Researcher: The target is a winged helix-turn-helix transcriptional regulator from Actinoplanes, possibly just one domain of it. The binder is a 93-residue minibinder.

Target sequence: MHDVRVVTEPPTRAIAAISGRWVLQILWVVLHSGGMRFTEIQRRIPGISPPMLSGRLRRLEEDGLLTRVQHAGAPPRVEYSPTPLAEQLRPLLDELGRWSRDHFDPPPGG

Starting binder: MTKEKLDKAISKLSEKEQEEAKRIFEYMKNTIGGPPEEAMEDLKKGYQVYKGEDAEELSEEEKKSYYYFYKDFSDNLTKEQKKVLIKIIKLLA

The predicted pose of the binder on its target:
């Protein structure tokens, strides 16, 4: 009975980590590009404001899904890269992308 | 905020401070997209949150967003540039 609860309950902590507005889009962009600068991420996500992106990036860093890398320079260059934990999400995101394409954007004629 | 209001604030700076402001705006252009007056409005709000001013109209999530927007931007400036940024923000108040 009690072990069945764990199997049947939604994975609330995982869902909370990836379900905030823009979170999956940011993870998608960074996982498919390698290290990215703030403005590069912003450009790939139309409609996200700079403060919102800042907050989302910090949350993802806190959750262990992104790492913020500062390269020396004047001014310093900052890039965001996926962590090994986030790389484990890549197959899930790839499957979501495939499902979305097959369902919403099927190939013409075929 | 308008470009005119931002230009007016910058015009009140010394020539030395205006040179540092140019460097701040080059950095802004390379790190934040969009018009500089919009970025400055967001940085002004972020500075208010960062220094602990009451922002009752903002949710806790919004406060965190503005806080880190300001902090992440300002942490990469030199000491002199940070002073100039804050002076611009105060002139826009």
């Amino acid at each position: 009975m009690h072990d069945v609860r764990v199997v049947t309950e939604p994975p609330t902590r995982a869902i909370a980590a990836i379900s905030g507005r823009w979170v999956l889009q940011i993870l998608w962009v960074v996982l498919h590009s390698g290290g990215m600068r703030f403005t590069e991420i912003q450009r790939r996500i139309p409609g996200i404001s700079p403060p919102m992106l800042s907050g989302r990036l910090r949350r993802l860093e806190e959750d262990g899904l992104l790492t913020r890398v500062q390269h020396a320079g004047a001014p310093p260059r900052v890039e965001y890269s996926p962590t090994p934990l986030a790389e484990q999400l890549r197959p899930l995101l790839d499957e979501l992308g495939r499902w979305s394409r097959d369902h919403f954007d099927p190939p013409p004629g075929g | 905020m308008t470009k005119e209001k931002l230009d007016k604030a910058i015009s009140k700076l010394s020539e030395k401070e205006q040179e540092e402001a140019k460097r701040i705006f080059e950095y802004m252009k390379n790190t934040i997209g969009g018009p500089p007056e919009e970025a400055m409005e967001d940085l002004k709000k972020g500075y208010q949150v960062y220094k602990g001013e009451d922002a009752e109209e903002l949710s806790e999530e919004e406060k965190k967003s503005y806080y880190y927007f300001y902090k992440d931007f300002s942490d990469n400036l030199t000491k002199e540039q940070k002073k100039v940024l804050i002076k611009i923000i105060k002139l826009l108040a």

What is the site like?

Modeller: The target's helices present F38, P50, P51 and M52 alongside the charged R56, R58 and E62. Its strands contribute R68, Q70 and V78, and a loop carries P75 and P76. All the structures and binding outcomes we discuss are computed, with nothing measured.

Researcher: Round one makes E61→K and S65→N in the binder's fourth helix. E61 forms a salt bridge with the target's R56, and S65 rests against its P51. What happens?

Modeller: A large predicted loss, with no dependable pose. Lysine puts a positive charge where an acid pairs with arginine, so repulsion is plausible, though the two edits aren't separated.

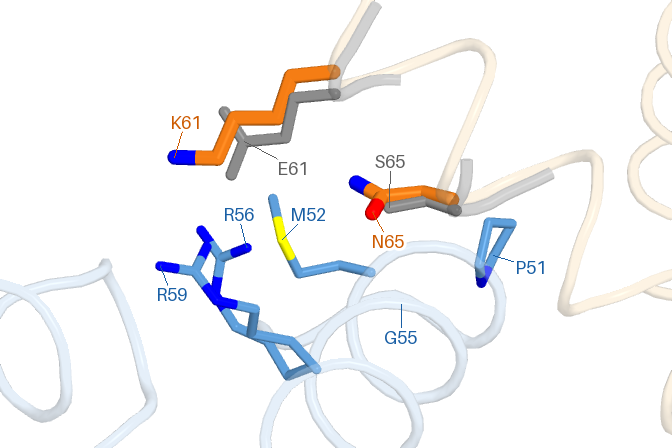
Binder edits S65→N and E61→K near target P51, M52 and R56, with old side chains gray, new ones orange and target residues blue. Here and below, any dashes link polar atoms that lie close in one sampled model; a bond that most other predictions lack is treated as absent in the text.

Researcher: Round two tries S65→A and Y68→W. The binder's serine touches target P51, and its tyrosine lies against target R58.

Modeller: That is expected to hurt, and the binder's placement becomes uncertain. Alanine drops a hydroxyl and tryptophan brings a larger ring; either might disturb the fit.

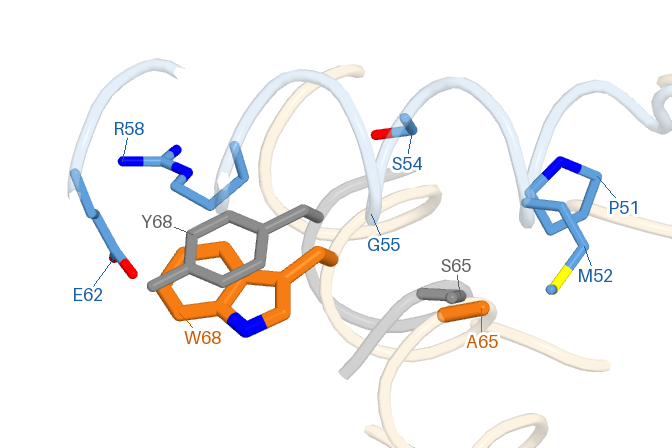
Binder edits S65→A and Y68→W near target P51, M52 and R58.

Researcher: In round three, the binder gets D42→L in its third helix and Y66→W in its fourth. Both old residues meet target P51.

Modeller: This is expected to be a much weaker binder, without a reliable pose. Proline generally welcomes nonpolar neighbours, so the trouble may be shape.

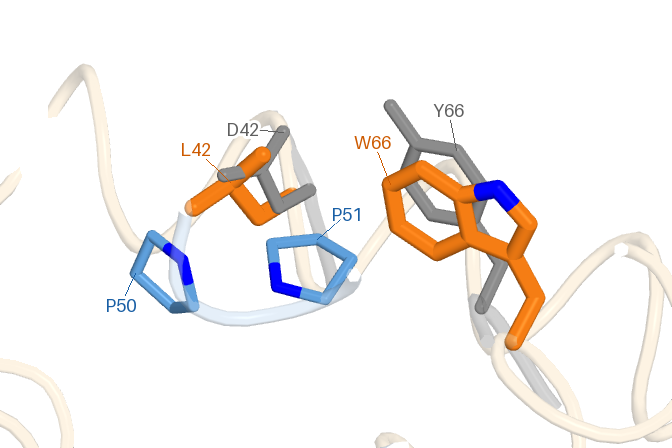
Binder edits D42→L and Y66→W by target P50 and P51, overlaid on the earlier design's pose.

Researcher: Round four pairs G33→Y with E61→Y. Binder G33 sits in a loop and only grazes target T39, while E61 pairs with target R56.

Modeller: A predicted loss, and no settled pose. Tyrosine cannot keep the salt bridge, and replacing glycine may also restrict the loop.

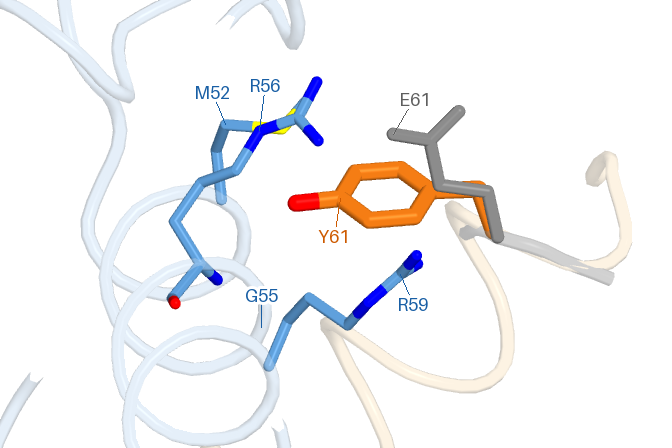
Binder edit E61→Y near target M52, R56 and R59.

Researcher: What about S65→G and F69→T in round five? Binder S65 touches target P51, and the F69 ring covers target P50, P51 and S54.

Modeller: They are expected to hurt badly, leaving no trustworthy pose. Threonine probably covers much less of the proline pair, and glycine tends to loosen a helix.

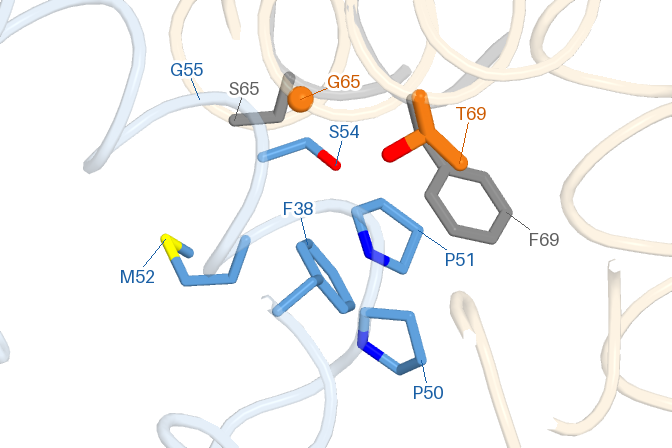
Binder edits F69→T and S65→G by target P50, P51 and S54, overlaid on the earlier design's pose.

Researcher: Round six combines E61→Y and Y68→I, changing the binder's partners for target R56 and R58, respectively.

Modeller: The predicted loss is large, and the docking is uncertain. Both arginines may be left poorly matched, one without its countercharge and the other without a flat ring to lie against.

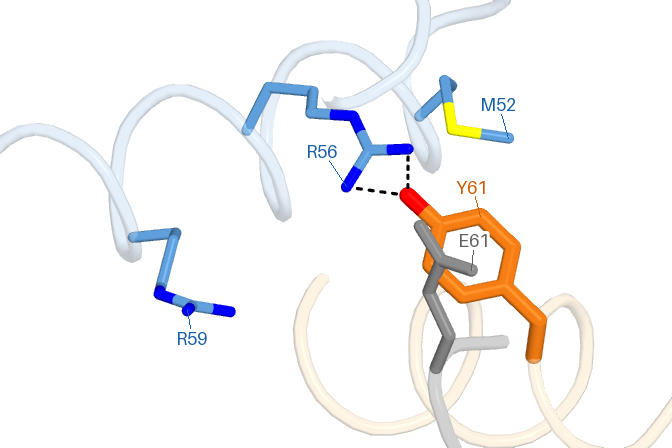
Binder edit E61→Y beside target M52, R56 and R59.

Researcher: Round seven makes Y27→E and E61→A. Y27, in the binder's second helix, leans on target P75, and E61 bridges to target R56.

Modeller: It is expected to be a far weaker binder, with no convincing pose. The lost bridge may matter, as may placing a charge against a nonpolar proline ring.

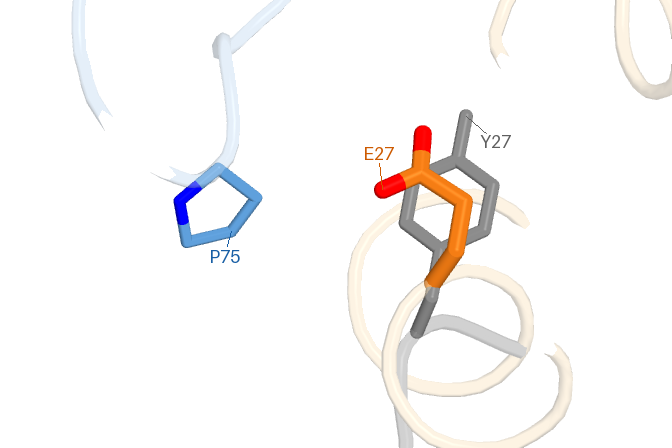
Binder edit Y27→E beside target P75.

Researcher: Round eight applies Y27→T and S65→N, still to the starting binder. The old residues touch target P75 and P51, respectively.

Modeller: A predicted gain, making this the best design so far, and both edits carry forward. Binder T27 still meets target P75, now joined by binder N30. N65 reaches target M52 as well as P51, and binder I32 shifts from target P50 to F38. Asparagine's extra reach may help, though the credit is shared. Its success here also points to lysine as the likelier problem in round one.

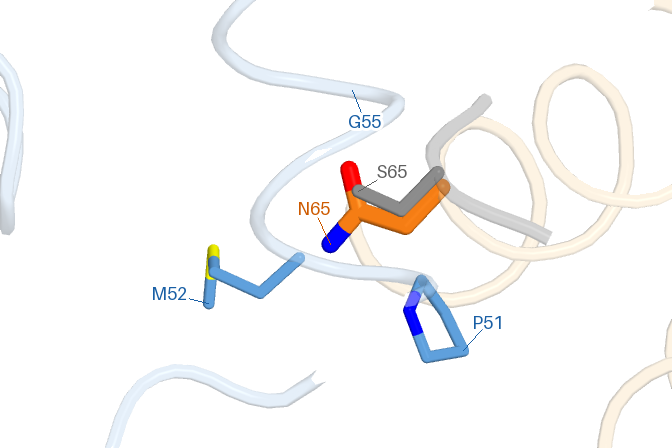
Binder edit S65→N near target P51, M52 and G55.

Researcher: From that design, round nine tries D42→Q and N65→P. Binder D42 touches target P51, and N65 touches both P51 and M52.

Modeller: The pair is expected to hurt severely, and no clear pose emerges. Proline lacks the backbone hydrogen a helix needs, so it may distort the binder at the interface. Glutamine's part is unknown.

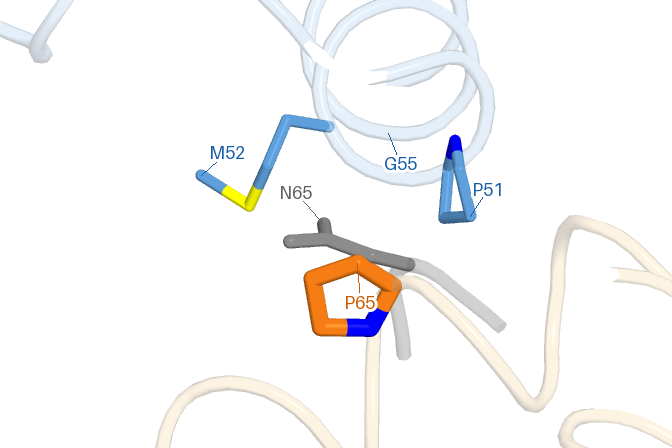
Binder edit N65→P near target P51, M52 and G55.

Researcher: Round ten is F69→I with N76→M. Binder F69 now contacts target F38, P50, P51 and S54, while binder N76 sits against target P76.

Modeller: A large predicted loss, with the placement unresolved. Isoleucine is hydrophobic but branched, so it may be a poor substitute for a flat ring. Methionine can't be judged separately.

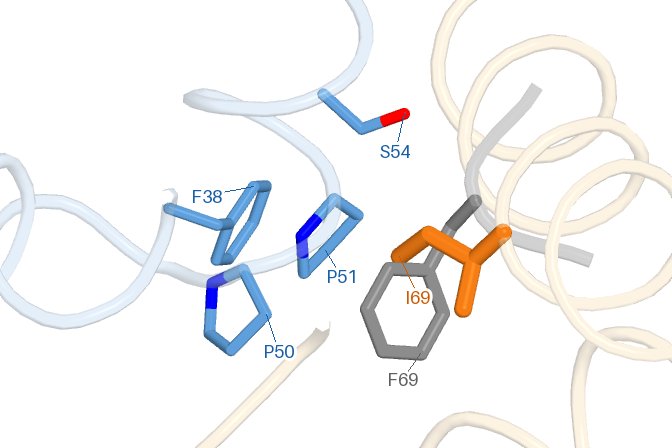
Binder edit F69→I near target F38, P50, P51 and S54.

Researcher: Round eleven brings I32→H and N76→L. Binder I32 rests on target F38, and binder N76 on target P76.

Modeller: This is expected to be a much stronger binder, and it becomes the best design so far, keeping both edits. H32 stays against target F38, and L76 spreads across target Q70, P76 and V78. Binder T27 moves from target P75 to P76, and binder N30 gains hydrogen bonds to target R37 and the P76 backbone. Leucine plausibly fills a largely nonpolar patch, while histidine offers a ring to the phenylalanine. Neither is tested alone.

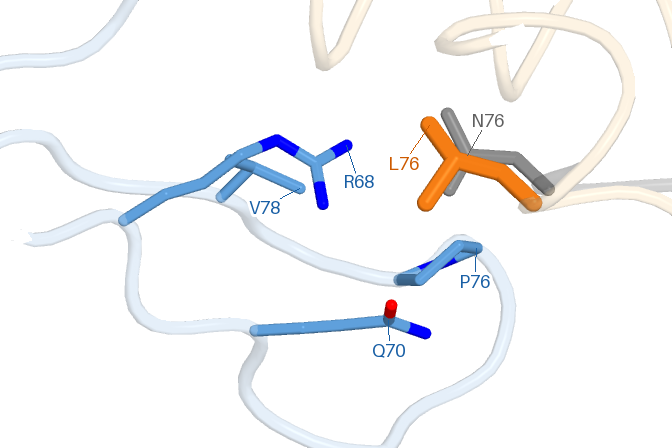
Binder edit N76→L among target R68, Q70, P76 and V78.

Researcher: Round twelve makes Y68→F and L76→K. Binder Y68 lies along target R58, and L76 covers target Q70, P76 and V78.

Modeller: They are expected to hurt a great deal. F68 still meets target R58. K76 keeps target P76 and V78 but loses Q70 and brings positive charge close to target R68. Although binder D72 gains a salt bridge to that arginine, binder N30 loses its contacts with target R37 and P75. Repulsion is a likely contributor, but tyrosine's missing hydroxyl could matter too.

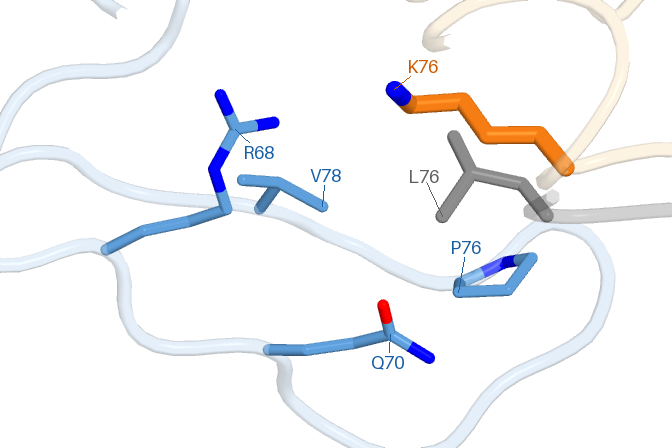
Binder edit L76→K among target R68, Q70, P76 and V78.

Researcher: Round thirteen tries N65→A and F69→K. The binder's asparagine contacts target P51 and M52, and its phenylalanine covers P50, P51 and S54.

Modeller: The result is a steep predicted loss and no dependable pose. A flexible, charged lysine seems ill suited to the prolines, and alanine may be too short to reach target M52.

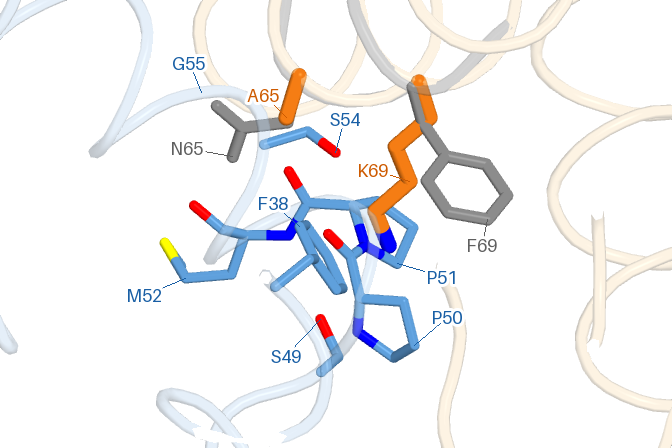
Binder edits F69→K and N65→A by target P50, P51 and M52, overlaid on the earlier design's pose.

Researcher: In round fourteen, the edits are E61→N and N65→D. Binder E61 holds the bridge to target R56, and N65 touches target P51 and M52.

Modeller: Predicted binding is essentially unchanged, so neither edit is kept. N61 makes no lasting target contact, but D65 retains target P51 and M52 and takes over the bridge to R56. Binder L76 slips off target P76. This suggests that the arginine needs an acid nearby, and that either of these positions, a helical turn apart, can supply it.

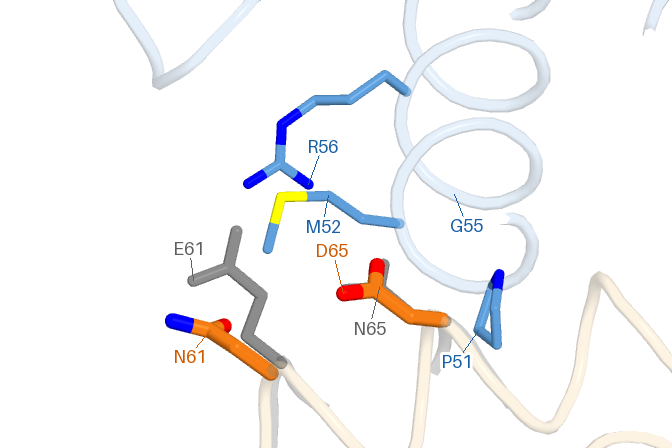
Binder edits N65→D and E61→N near target P51, M52 and R56.

Researcher: Round fifteen makes D42→Y and Y50→E in the binder's third helix. D42 touches target P51, whereas Y50 has no consistent contact with the target.

Modeller: These are expected to help, and both carry forward in the best design so far. Y42 lies against target P50 as well as P51, while E50 still has no stable contact. Binder D72 adds a hydrogen bond involving the backbone with target R68, and a backbone hydrogen bond between binder T31 and target T39 disappears. Aromatic packing on the prolines is the natural explanation, though E50 could contribute indirectly.

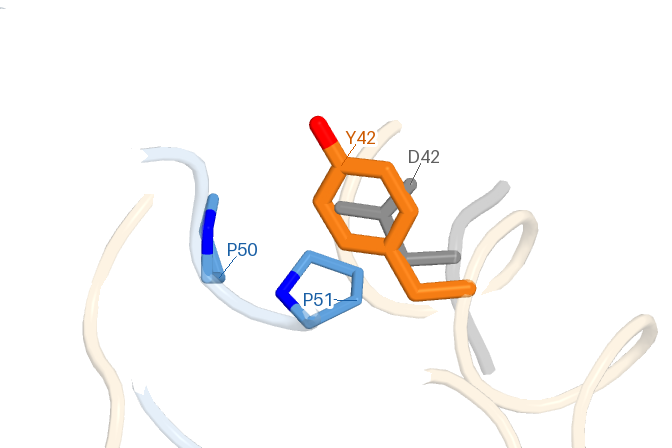
Binder edit D42→Y beside target P50 and P51.

Researcher: Round sixteen is E61→I with L76→N. Binder E61 pairs with target R56, and L76 sits on target Q70, P76 and V78.

Modeller: This is expected to be a far weaker binder, with no reliable placement. The acid goes unreplaced, and polar asparagine probably covers the patch around target V78 less well than leucine.

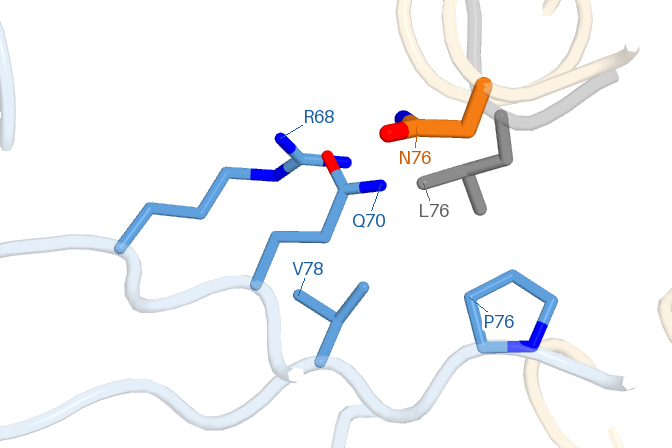
Binder edit L76→N by target Q70, P76 and V78, overlaid on the earlier design's pose.

Researcher: Round seventeen makes Y66→N and D72→N. Binder Y66 touches target P51. D72 has a salt bridge to target R58 and that backbone hydrogen bond with target R68.

Modeller: A large predicted loss. N66 still touches target P51 and N72 keeps the hydrogen bond, but the bridge to R58 is gone. Aspartate and asparagine are similar in shape, so charge may be what counts, although the shrunken side chain at binder position 66 could share the blame.

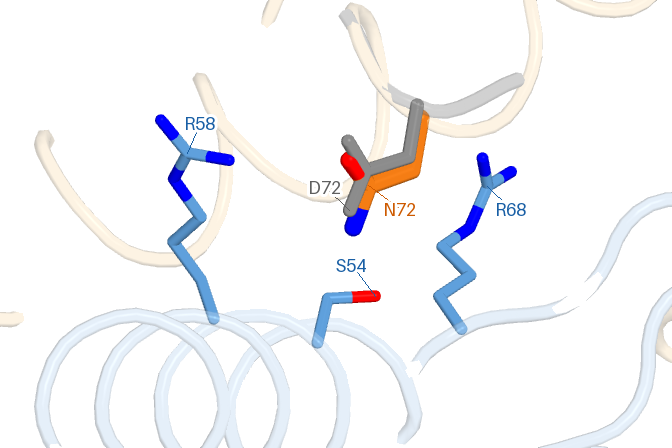
Binder edit D72→N near target S54, R58 and R68.

Researcher: Round eighteen tries N65→V and F69→Y. Binder N65 meets target P51 and M52, and F69 meets P50, P51 and S54.

Modeller: They are expected to hurt heavily, and the pose becomes uncertain. There may be no room for tyrosine's hydroxyl, or valine's branching may sit poorly in the helix.

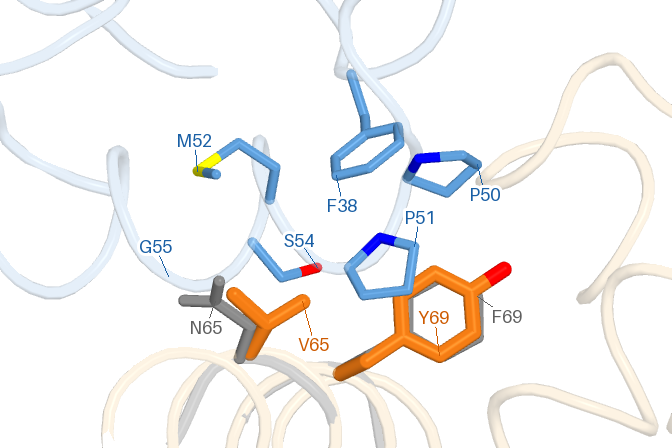
Binder edits F69→Y and N65→V by target P50, P51 and M52, overlaid on the earlier design's pose.

Researcher: Round nineteen uses E61→M and N65→L, replacing the binder's bridge to target R56 and its contact with target P51 and M52.

Modeller: The predicted loss is large, with no settled pose. Neither new side chain can balance the arginine's charge, and extra hydrophobic bulk apparently doesn't compensate.

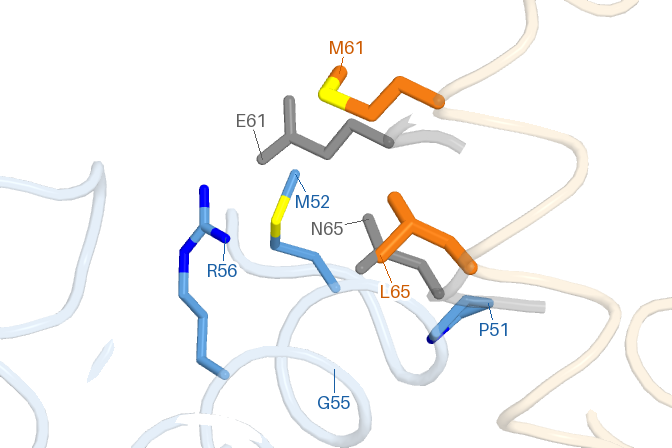
Binder edits N65→L and E61→M near target P51, M52 and R56.

Researcher: Which design is best overall?

Modeller: The one from round fifteen, carrying Y27→T, I32→H, D42→Y, Y50→E, S65→N and N76→L. It is expected to be a much stronger binder than the start, and its interface is predicted with confidence.

Final binder: MTKEKLDKAISKLSEKEQEEAKRIFETMKNTHGGPPEEAMEYLKKGYQVEKGEDAEELSEEEKKNYYYFYKDFSDLLTKEQKKVLIKIIKLLA

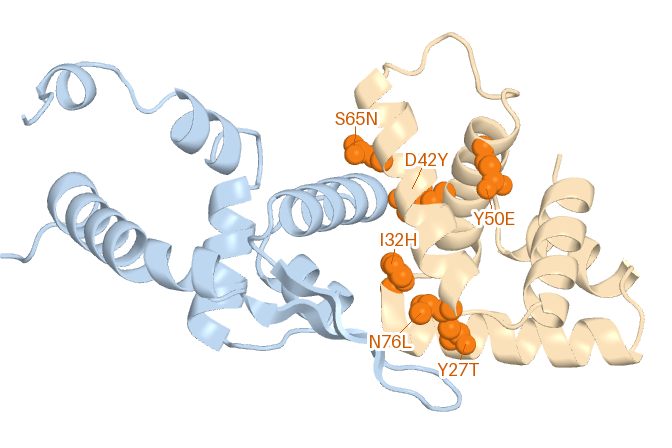
The whole final complex, with the target pale blue, the binder pale orange and side chains that differ from the start as orange spheres.

Researcher: So what does this target want from a binder?

Modeller: The predictions favor aromatic rings around the target's P50 and P51, supplied by binder Y42, Y66 and F69, with the compact, polar N65 reaching target M52. They favor acids facing the target's arginines: binder E61, or aspartate at 65, for R56, and binder D72 for R58, with Y68 alongside. At the target's strands and adjoining loop, they favor nonpolar binder L76 over Q70, P76 and V78, with binder T27 and N30 against the loop prolines. Binder H32 provides a ring for target F38.

Because the edits come in pairs, each preference is an inference. Still, the predictions argue against leaving either R56 or R58 without an acid, putting lysine near the target's R56 or R68, placing glycine, proline or a branched hydrophobe at binder position 65, and replacing binder F69, even with something as similar as tyrosine.